# Antibody Fv design against a response regulator receiver domain

The target is a response regulator receiver domain-containing protein from Fulvimarina manganoxydans.

Target sequence: MSMSVVIVEDEALIALDLEGIVEDAGFTVAGIAIDMAEALSIVAAAKVDVAIVDLRLAKGCSGLETARHLRMHHGVATLFVSGSMSEDLVRQALSLAPVGFVEKPFTPTQIRQPLDAAHYLKRHIAL

Starting Fv, numbered sequentially along each chain: VH: EVQLVESGGGLVQPGGSLRLSCAASGFTFSDSRMHWVRQAPGKGLEWVASIRVTSGATYYADSVKGRFTISADTSKNTAYLQMNSLRAEDTAVYYCARQDLFNLDYWGQGTLVTVSS VL: DIQMTQSPSSLSASVGDRVTITCRASQRVSYDGALAWYQQKPGKAPKLLIYSVTTLQSGVPSRFSGSRSGTDFTLTISSLQPEDFATYYCQQYKYSGRITFGQGTKVEIK

In silico complex, binder last:
Amino acid sequence: MSMSVVIVEDEALIALDLEGIVEDAGFTVAGIAIDMAEALSIVAAAKVDVAIVDLRLAKGCSGLETARHLRMHHGVATLFVSGSMSEDLVRQALSLAPVGFVEKPFTPTQIRQPLDAAHYLKRHIAL
Amino acid sequence: EVQLVESGGGLVQPGGSLRLSCAASGFTFSDSRMHWVRQAPGKGLEWVASIRVTSGATYYADSVKGRFTISADTSKNTAYLQMNSLRAEDTAVYYCARQDLFNLDYWGQGTLVTVSS
Amino acid sequence: DIQMTQSPSSLSASVGDRVTITCRASQRVSYDGALAWYQQKPGKAPKLLIYSVTTLQSGVPSRFSGSRSGTDFTLTISSLQPEDFATYYCQQYKYSGRITFGQGTKVEIK
């Protein structure tokens, strides 16, 4: 197992579900966070390759801005998860070169496949 | 009803090995995350290891890494703790526990491991 | 690494007293749901008492309550009973099944 994942999700049960899916895919969970401050603290303390980020975090917190900070300051790519997304929000998210977008509710495969693809590309394309 | 029964504790010399078992019933073992927690005589609780039974993913406290191995056998609904290179500071009652959400909602009765010459 | 520091380490009180036990996290706790309290009587396994900071486990008397202020978590017994003689532990969940316990608070009845 070579890929480390942080989960940024304010709903506890969804965060636990994602944790299990990441582990079942053979990857490591570096931590879980409910907002940007916690996510940045986790990536500052450990190597993280990918973040799973809910675009709709708790009031006053933007998943898009969280992903932007993780990308710019730590080189962390994002798999976005959300219930629904406006066309404008998707356009803004694309500028971050995301791993993918997954709509809630999701299946384990819908989370695993983008992570597997990111892992493969990391190992084979970045060379 | 959920039941967890530990066994395999006993007296062992430093450097020795011992395998603990945790027989589980009353829930879907293959979907669970199981834990070992130990308590040295007169001391507090110390988390030791966990396993996500579904995938076999395992995690260890720094104090036992490289010496202890947690495992599970879904055909027997049993979790194990293989303890190698035992030291006096490993002397404790060892509990197995089931995780529900963020908590350990069911615990076994514990099994005593004594490491002394 | 997040450490959970309990205070006091022990206390002695009379039946009917109000007892307060505090657990301080060394860092912010991500979810309220990630903090629990356990009761352990001598010779017995720990028993889940309170989860999600304030929620009583089934069968736990209403004299037990939990609260939070910042990184300080409090267990209160409003009117101590003889059966409350025990050691109490707070617990935090980190992720991937990683758990940290406080060092415990022993409650003795005078």
């Amino acid at each position: 197992m070579s890929m480390s994942v942080v989960i940024v999700e304010d709903e506890a049960l969804i965060a636990l579900d994602l944790e299990g899916i990441v582990e079942d895919a053979g990857f490591t969970v570096a931590g879980i966070a409910i907002d940007m401050a916690e996510a940045l603290s986790i990536v500052a303390a450990a190597k993280v390759d990918v973040a799973i980020v809910d675009l709709r975090l708790a009031k006053g917190c933007s998943g898009l801005e969280t992903a932007r900070h993780l990308r710019m300051h730590h080189g962390v790519a994002t798999l976005f998860v959300s219930g629904s997304m406006s066309e404008d929000l998707v356009r803004q998210a694309l500028s971050l070169a995301p791993v993918g977008f997954v709509e809630k509710p999701f299946t384990p495969t819908q989370i695993r496949q983008p992570l597997d693809a990111a892992h493969y590309l990391k190992r084979h394309i970045a060379l | 009803e959920v039941q967890l029964v530990e066994s395999g504790g006993g007296l062992v010399q430093p450097g020795g090995s011992l395998r603990l078992s945790c027989a589980a019933s009353g829930f879907t073992f293959s979907d669970s995350r199981m834990h070992w927690v130990r308590q040295a005589p007169g001391k507090g609780l110390e988390w030791v290891a966990s396993i996500r039974v579904t995938s076999g993913a395992t995690y260890y406290a720094d104090s036992v890494k490289g010496r202890f191995t947690i495992s599970a056998d879904t055909s027997k609904n049993t979790a194990y703790l293989q303890m190698n290179s035992l030291r006096a500071e490993d002397t404790a009652v060892y509990y197995c526990a089931r995780q529900d959400l963020f908590n350990l909602d069911y615990w076994g009765q514990g099994t005593l491991v004594t490491v002394s010459s | 690494d997040i450490q959970m520091t309990q205070s006091p380490s022990s206390l002695s009180a009379s039946v009917g007293d109000r007892v307060t036990i505090t657990c301080r996290a060394s860092q912010r706790v991500s979810y309220d749901g990630a903090l629990a309290w356990y009761q352990q009587k001598p010779g017995k396994a720990p028993k889940l008492l309170i989860y999600s900071v304030t929620t009583l486990q089934s069968g736990v008397p209403s004299r037990f309550s939990g609260s939070r202020s910042g990184t300080d978590f409090t267990l209160t017994i409003s009117s101590l009973q003889p059966e409350d003689f025990a050691t109490y532990y707070c617990q935090q969940y980190k992720y991937s099944g990683r758990i940290t316990f406080g060092q415990g608070t022993k409650v003795e009845i005078k």

All structures and mutation effects here are computed predictions, not experimental measurements.

## Trial 1

Mutating VH arginine 33 to glutamate and VH phenylalanine 102 to tyrosine is predicted to weaken binding greatly. Arg33 forms salt bridges with target Glu19 and Glu23, while Phe102 rests against target Ala12 and Leu16. The variant cannot be placed reliably on the target. Repulsion between Glu33 and the target glutamates is a likely cause, though the added hydroxyl may also suit the nonpolar patch poorly.

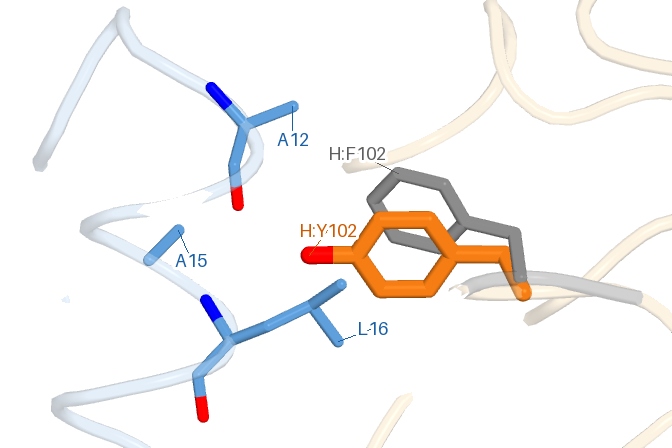
VH phenylalanine 102 to tyrosine, overlaid on the earlier pose, with the old side chain gray, the new one orange, and target Ala12, Ala15 and Leu16 blue. Here and below, any dashes link polar atoms that lie close in one sampled model; the text counts only contacts that most of the models share.

## Trial 2

VL threonine 54 to serine is predicted to be harmless but brings no gain, so the starting design remains the running best. Neither residue makes lasting contact with the target. Elsewhere, VH Ser55 loses its hydrogen bond to target Asp24, which suggests that this bond is dispensable.

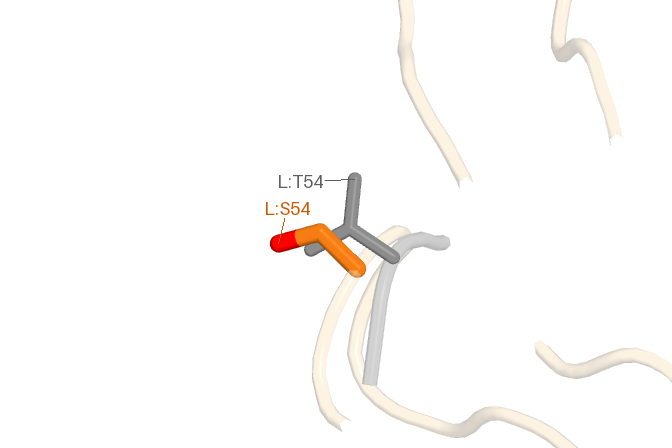
VL threonine 54 to serine, with no target residue near enough to show.

## Trial 3

For VL serine 30 to aspartate, the predicted effect is negative. Ser30 hydrogen-bonds to target Glu38, whereas aspartate touches target Ile34 and brings a negative charge close to Glu38, probably repelling it. VH Ser55 also loses contact with target Asp24, and VL Ser96 loses its hydrogen bond to target Glu23.

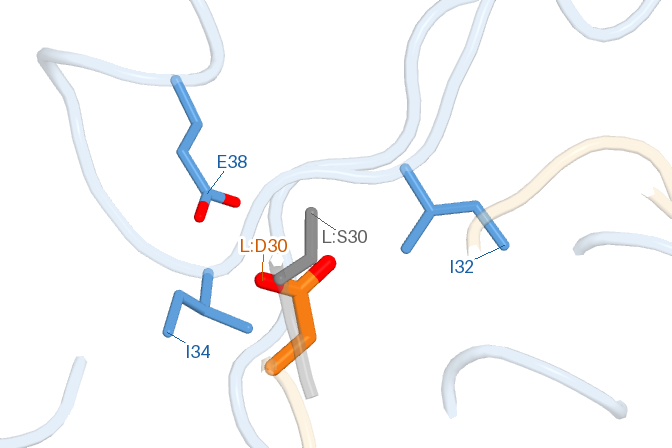
VL serine 30 to aspartate, beside target Ile32, Ile34 and Glu38.

## Trial 4

This trial combines VH threonine 54 to serine, VH alanine 57 to serine, VH aspartate 100 to serine and VL tyrosine 31 to phenylalanine. The set is computed to be favorable and becomes the running best.

Where Thr54 only leaned on target Asp24, Ser54 hydrogen-bonds to it, replacing the bond from VH Ser55. Ser57 and Ser55 settle against target Glu23. Phe31 gives up a hydrogen bond to the target Glu9 backbone, but keeps target Asp10, Ala12, Ile32 and Ile34 and adds Ala15. VH position 100 has no stable contact either way, although removing its charge may suit this acidic target. No single mutation can be given the credit.

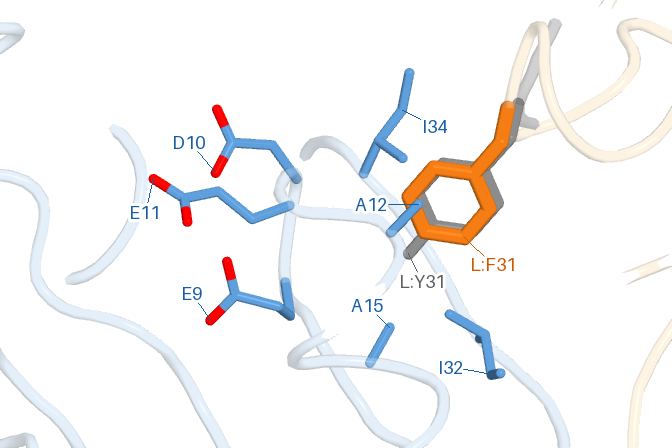
VL tyrosine 31 to phenylalanine, among target Glu9, Asp10, Ala12, Ala15, Ile32 and Ile34.

## Trial 5

The mutations, all in VL, are arginine 28 to lysine, phenylalanine 31 to leucine, tyrosine 93 to arginine and serine 96 to alanine. Together they are predicted to be very harmful.

Leu31 retains only target Ala12 from the ring's contacts, and Lys28 loses a marginal contact with target Glu38. Ala96 touches target Glu19 and Val29 but lacks serine's hydrogen bonds to Glu19 and Glu23, while VL Tyr95 parts from target Ala30. Arg93 turns a hydrogen bond with target Glu19 into a salt bridge, and VL Lys94 gains one with target Glu38. These charge pairs apparently cannot offset the losses.

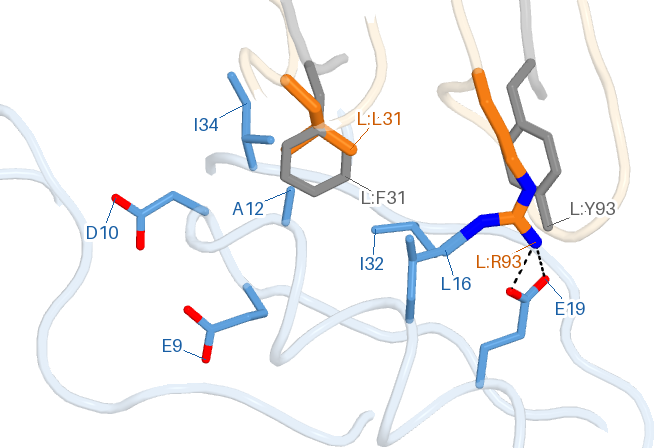
VL phenylalanine 31 to leucine and tyrosine 93 to arginine, with target Ala12, Leu16, Glu19, Ile32 and Ile34.

## Trial 6

VL phenylalanine 31 to lysine with VL arginine 98 to tyrosine has a strongly negative predicted effect. No trustworthy model of the complex emerges, so the new contacts are unknown. Arg98 only grazes target Val29, whereas Phe31 covers a largely nonpolar patch that a charged lysine would probably fit badly. Either mutation could contribute.

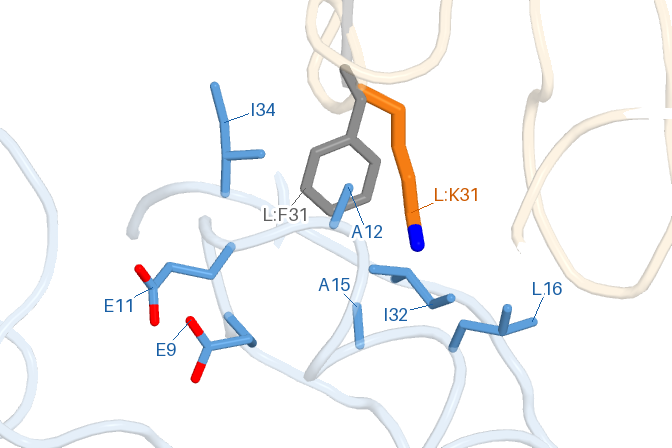
VL phenylalanine 31 to lysine, with target Glu9, Ala12, Ala15, Ile32 and Ile34.

## Trial 7

On its own, VL arginine 98 to proline is computed to be highly unfavorable. Little direct contact is at stake, since arginine merely brushes target Val29 and proline has no stable partner. However, VL Tyr95 loses its packing and backbone hydrogen bond with target Ala30, and VL Ser96 loses its bond to target Glu23. Proline's rigid backbone plausibly distorts the CDR-L3 loop that carries both.

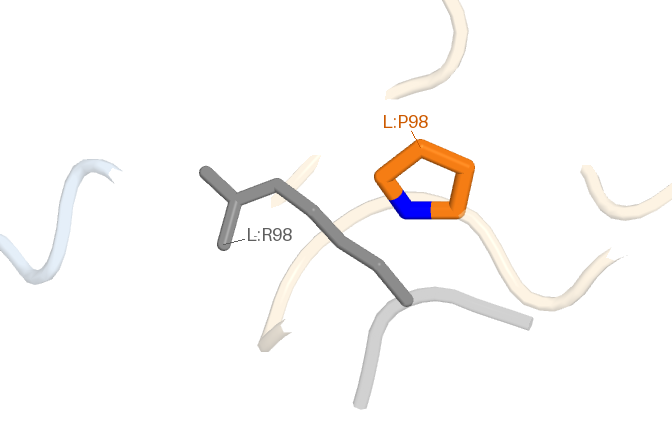
VL arginine 98 to proline, with the earlier binder overlaid on the new pose and no target residue in range.

## Trial 8

VL glycine 33 to glutamate is predicted to strengthen binding and joins the running best. Glycine has no lasting target contact, but glutamate reaches target Ala12, and VH Leu101 gains contact with target Leu13. No salt bridge appears, so the benefit may come from a closer fit around this helix.

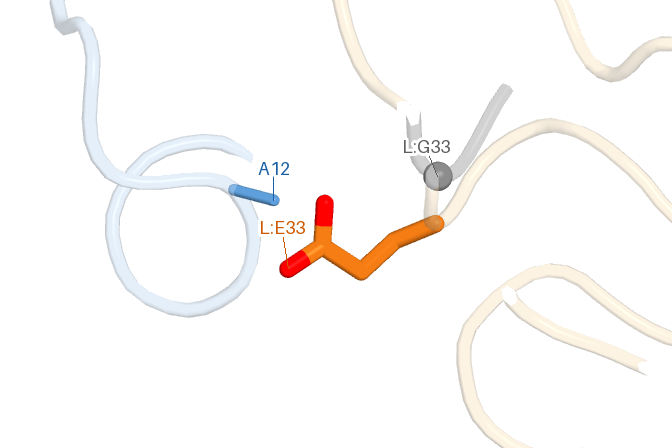
VL glycine 33 to glutamate, next to target Ala12.

## Trial 9

Changing VL tyrosine 95 to leucine is predicted to weaken binding. Tyrosine lies along target Val29, Ala30, Gly31 and Ile32 and hydrogen-bonds to the Ala30 backbone. Leucine keeps only Gly31, suggesting that this loop calls for more reach and polarity than a shorter aliphatic group offers.

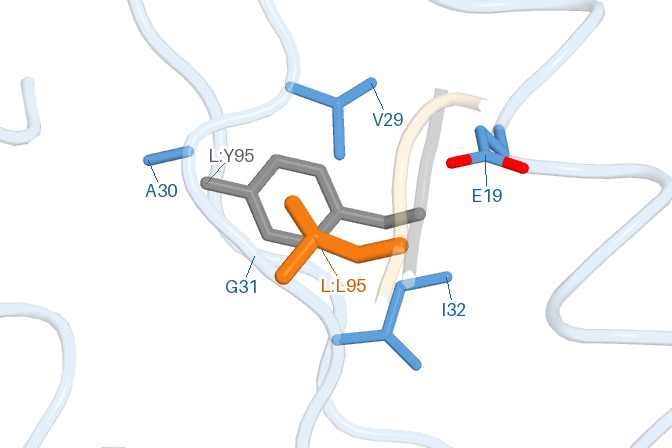
VL tyrosine 95 to leucine, with target Glu19 and Val29 through Ile32.

## Trial 10

VH serine 57 to arginine accompanies VL tyrosine 93 to phenylalanine, VL tyrosine 95 to asparagine and VL glycine 97 to phenylalanine. The predicted effect is strongly negative, and the variant's position on the target is uncertain.

Both tyrosines had formed hydrogen bonds, Tyr93 to target Glu19 and Tyr95 to the target Ala30 backbone. Ser57 and Gly97 had only skimmed target Glu23 and Glu19, respectively. Lost bonds and crowding by the bulky replacements are both possible causes.

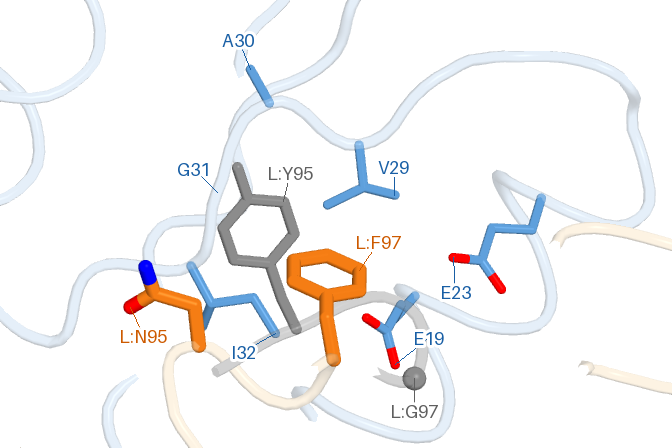
VL tyrosine 95 to asparagine and glycine 97 to phenylalanine, with target Glu19, Glu23 and Val29 through Ile32.

## Trial 11

Two reversions, VH serine 54 to threonine and VH serine 57 to alanine, come with VL glutamate 33 to leucine and VL isoleucine 99 to leucine. The combination is predicted to weaken binding sharply.

Thr54 touches target Asp24 without serine's hydrogen bond, and Leu33 fails to hold target Ala12. VH Leu101 also comes away from target Leu13 and Leu16, while VL position 99 stays without a stable contact. The losses seem to outweigh new packing by Ala57 on target Glu23 and by VL Arg28 on target Ile34.

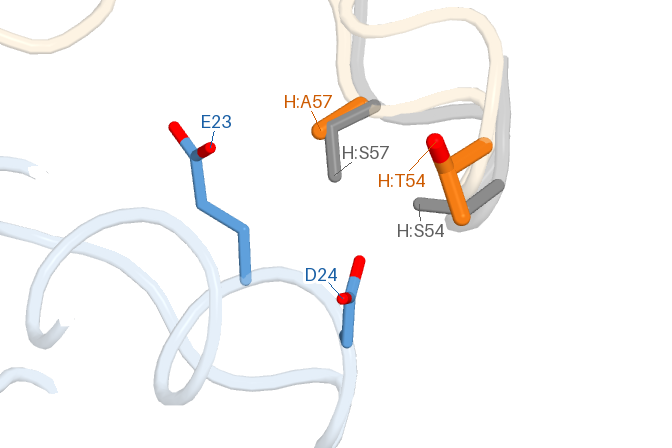
VH serine 54 to threonine and serine 57 to alanine, beside target Glu23 and Asp24.

## Trial 12

VH threonine 58 to serine and VL leucine 35 to phenylalanine are together predicted to be helpful, and both enter the running best. Neither position engages the target consistently before or after, and VH Ser55 loses its packing against target Glu23. The contacts do not explain the gain.

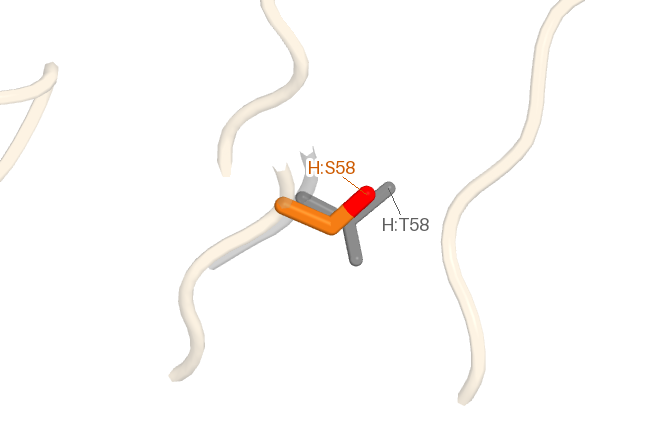
VH threonine 58 to serine, with no target residue close enough to appear.

## Trial 13

Pairing VH serine 55 to proline with VL tyrosine 95 to phenylalanine is computed to be very unfavorable. Phe95 covers the same loop as tyrosine but, lacking the hydroxyl, makes no bond to the target Ala30 backbone. Pro55 sits more firmly against target Asp24 than serine did, yet VH Ser54 loses its bond to Asp24 and VH Ser57 its packing on target Glu23. The missing hydroxyl and a reshaped CDR-H2 may both matter.

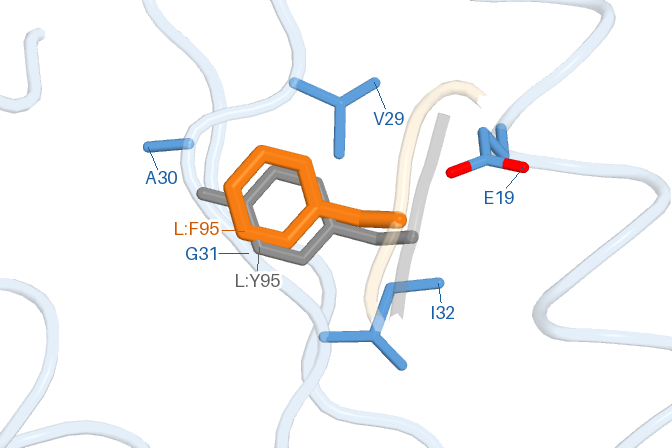
VL tyrosine 95 to phenylalanine, with target Glu19 and Val29 through Ile32.

## Trial 14

The mutation of VL glutamate 33 to tyrosine is predicted to be very harmful. Tyrosine keeps the contact with target Ala12 and adds a hydrogen bond to the target Glu9 backbone. However, VL Phe31 loses target Asp10 and Glu11, and VH Leu101 loses target Leu16. The large ring appears to gain its bond at its neighbors' expense.

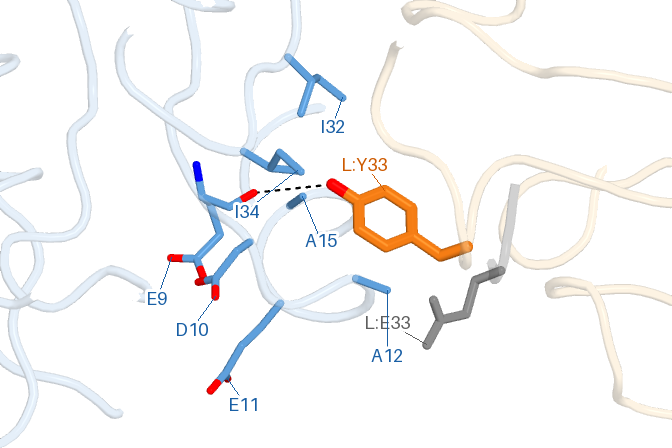
VL glutamate 33 to tyrosine, near target Glu9 through Ala12, Ala15, Ile32 and Ile34.

## Trial 15

With VH serine 55 to valine and VL phenylalanine 31 to histidine, the predicted effect is negative. His31 hydrogen-bonds to the backbone of target Glu9 and Asp10 but gives up target Glu11, Ala15 and Ile32. Val55 rests on target Asp24, while VH Ser57 loses its packing on target Glu23 and VL Ser30 on target Ile34. The new polar bonds seem a poor trade for the lost packing, though neither mutation is isolated.

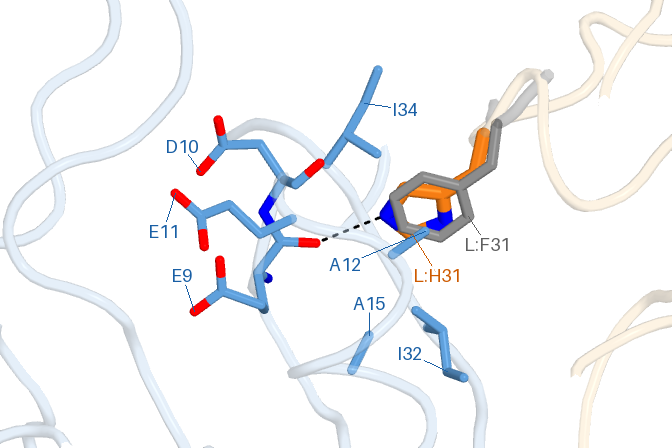
VL phenylalanine 31 to histidine, among target Glu9 through Ala12, Ala15, Ile32 and Ile34.

## Trial 16

VL tyrosine 93 to threonine plus VL tyrosine 95 to lysine is predicted to weaken binding substantially. The short Thr93 holds neither target Leu16 nor Glu19, both of which tyrosine reached. Lys95 bonds to the backbone of target Val29 instead of Ala30 and lies against Gly31 alone. Losing both broad rings probably accounts for the decline.

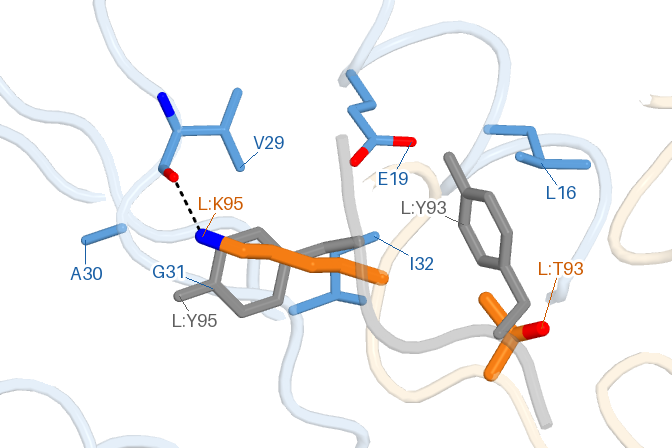
VL tyrosine 93 to threonine and tyrosine 95 to lysine, with target Leu16, Glu19 and Val29 through Ile32.

## Trial 17

Mutating VL tyrosine 95 to histidine and VL serine 96 to phenylalanine is computed to be strongly unfavorable. His95 keeps only Ile32 of the target loop. Phe96 touches target Ala30 but forfeits serine's hydrogen bonds to target Glu19 and Glu23, and VL Tyr93 slips off target Leu16. This suggests a poorer fit across CDR-L3.

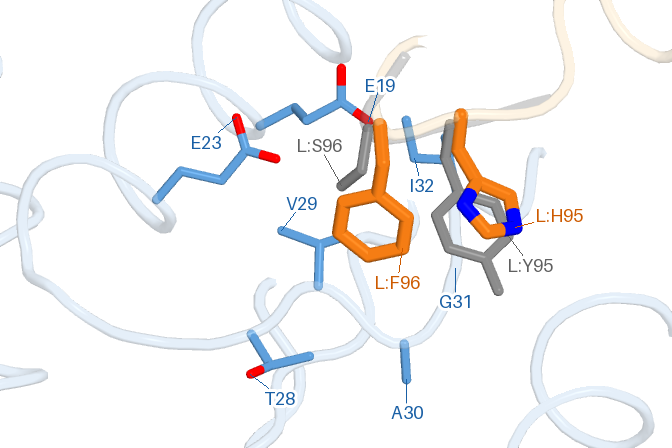
VL tyrosine 95 to histidine and serine 96 to phenylalanine, with target Glu19, Glu23 and Thr28 through Ile32.

## Final design

The overall best is the design from trial 12. It carries VH Ser54, Ser57, Ser58 and Ser100 with VL Phe31, Glu33 and Phe35. Its interface is modelled with confidence, and the predicted effect relative to the start is strongly positive.

Final sequence: VH: EVQLVESGGGLVQPGGSLRLSCAASGFTFSDSRMHWVRQAPGKGLEWVASIRVSSGSSYYADSVKGRFTISADTSKNTAYLQMNSLRAEDTAVYYCARQSLFNLDYWGQGTLVTVSS VL: DIQMTQSPSSLSASVGDRVTITCRASQRVSFDEAFAWYQQKPGKAPKLLIYSVTTLQSGVPSRFSGSRSGTDFTLTISSLQPEDFATYYCQQYKYSGRITFGQGTKVEIK

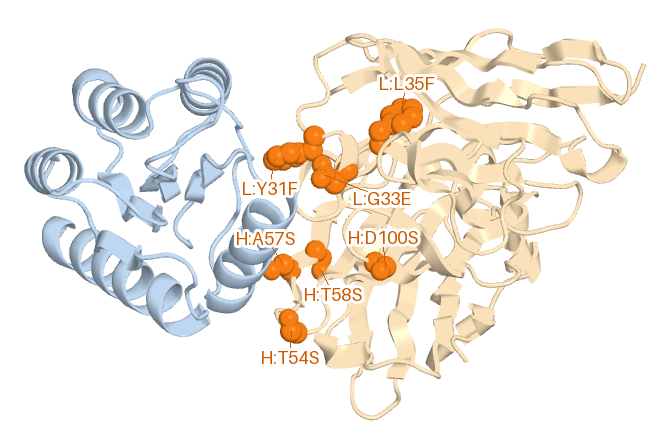
The final complex, with the target pale blue, the binder pale orange and side chains that differ from the start as orange spheres.

## What the predictions favor

Opposite target Glu19, Glu23 and Asp24, the predictions favor positive charges and hydrogen-bond donors: VH Arg33, Arg52, Ser54 and Tyr59, with VL Tyr93 and Ser96. Target Ala12, Leu13 and Leu16 take the hydrophobic VH Leu101 and Phe102. Phenylalanine at VL 31 covers the patch around target Ala15, Ile32 and Ile34, and tyrosine at VL 95 offers both a ring and a hydroxyl to the loop around target Ala30. At VL 33, glutamate fares best of the residues tried.

The predictions argue against acidic residues facing target glutamates, as at VL 30 and probably VH 33. They also disfavor proline at VL 98 and possibly VH 55, tyrosine at VL 33, and new polar bonds that come at the cost of broad packing.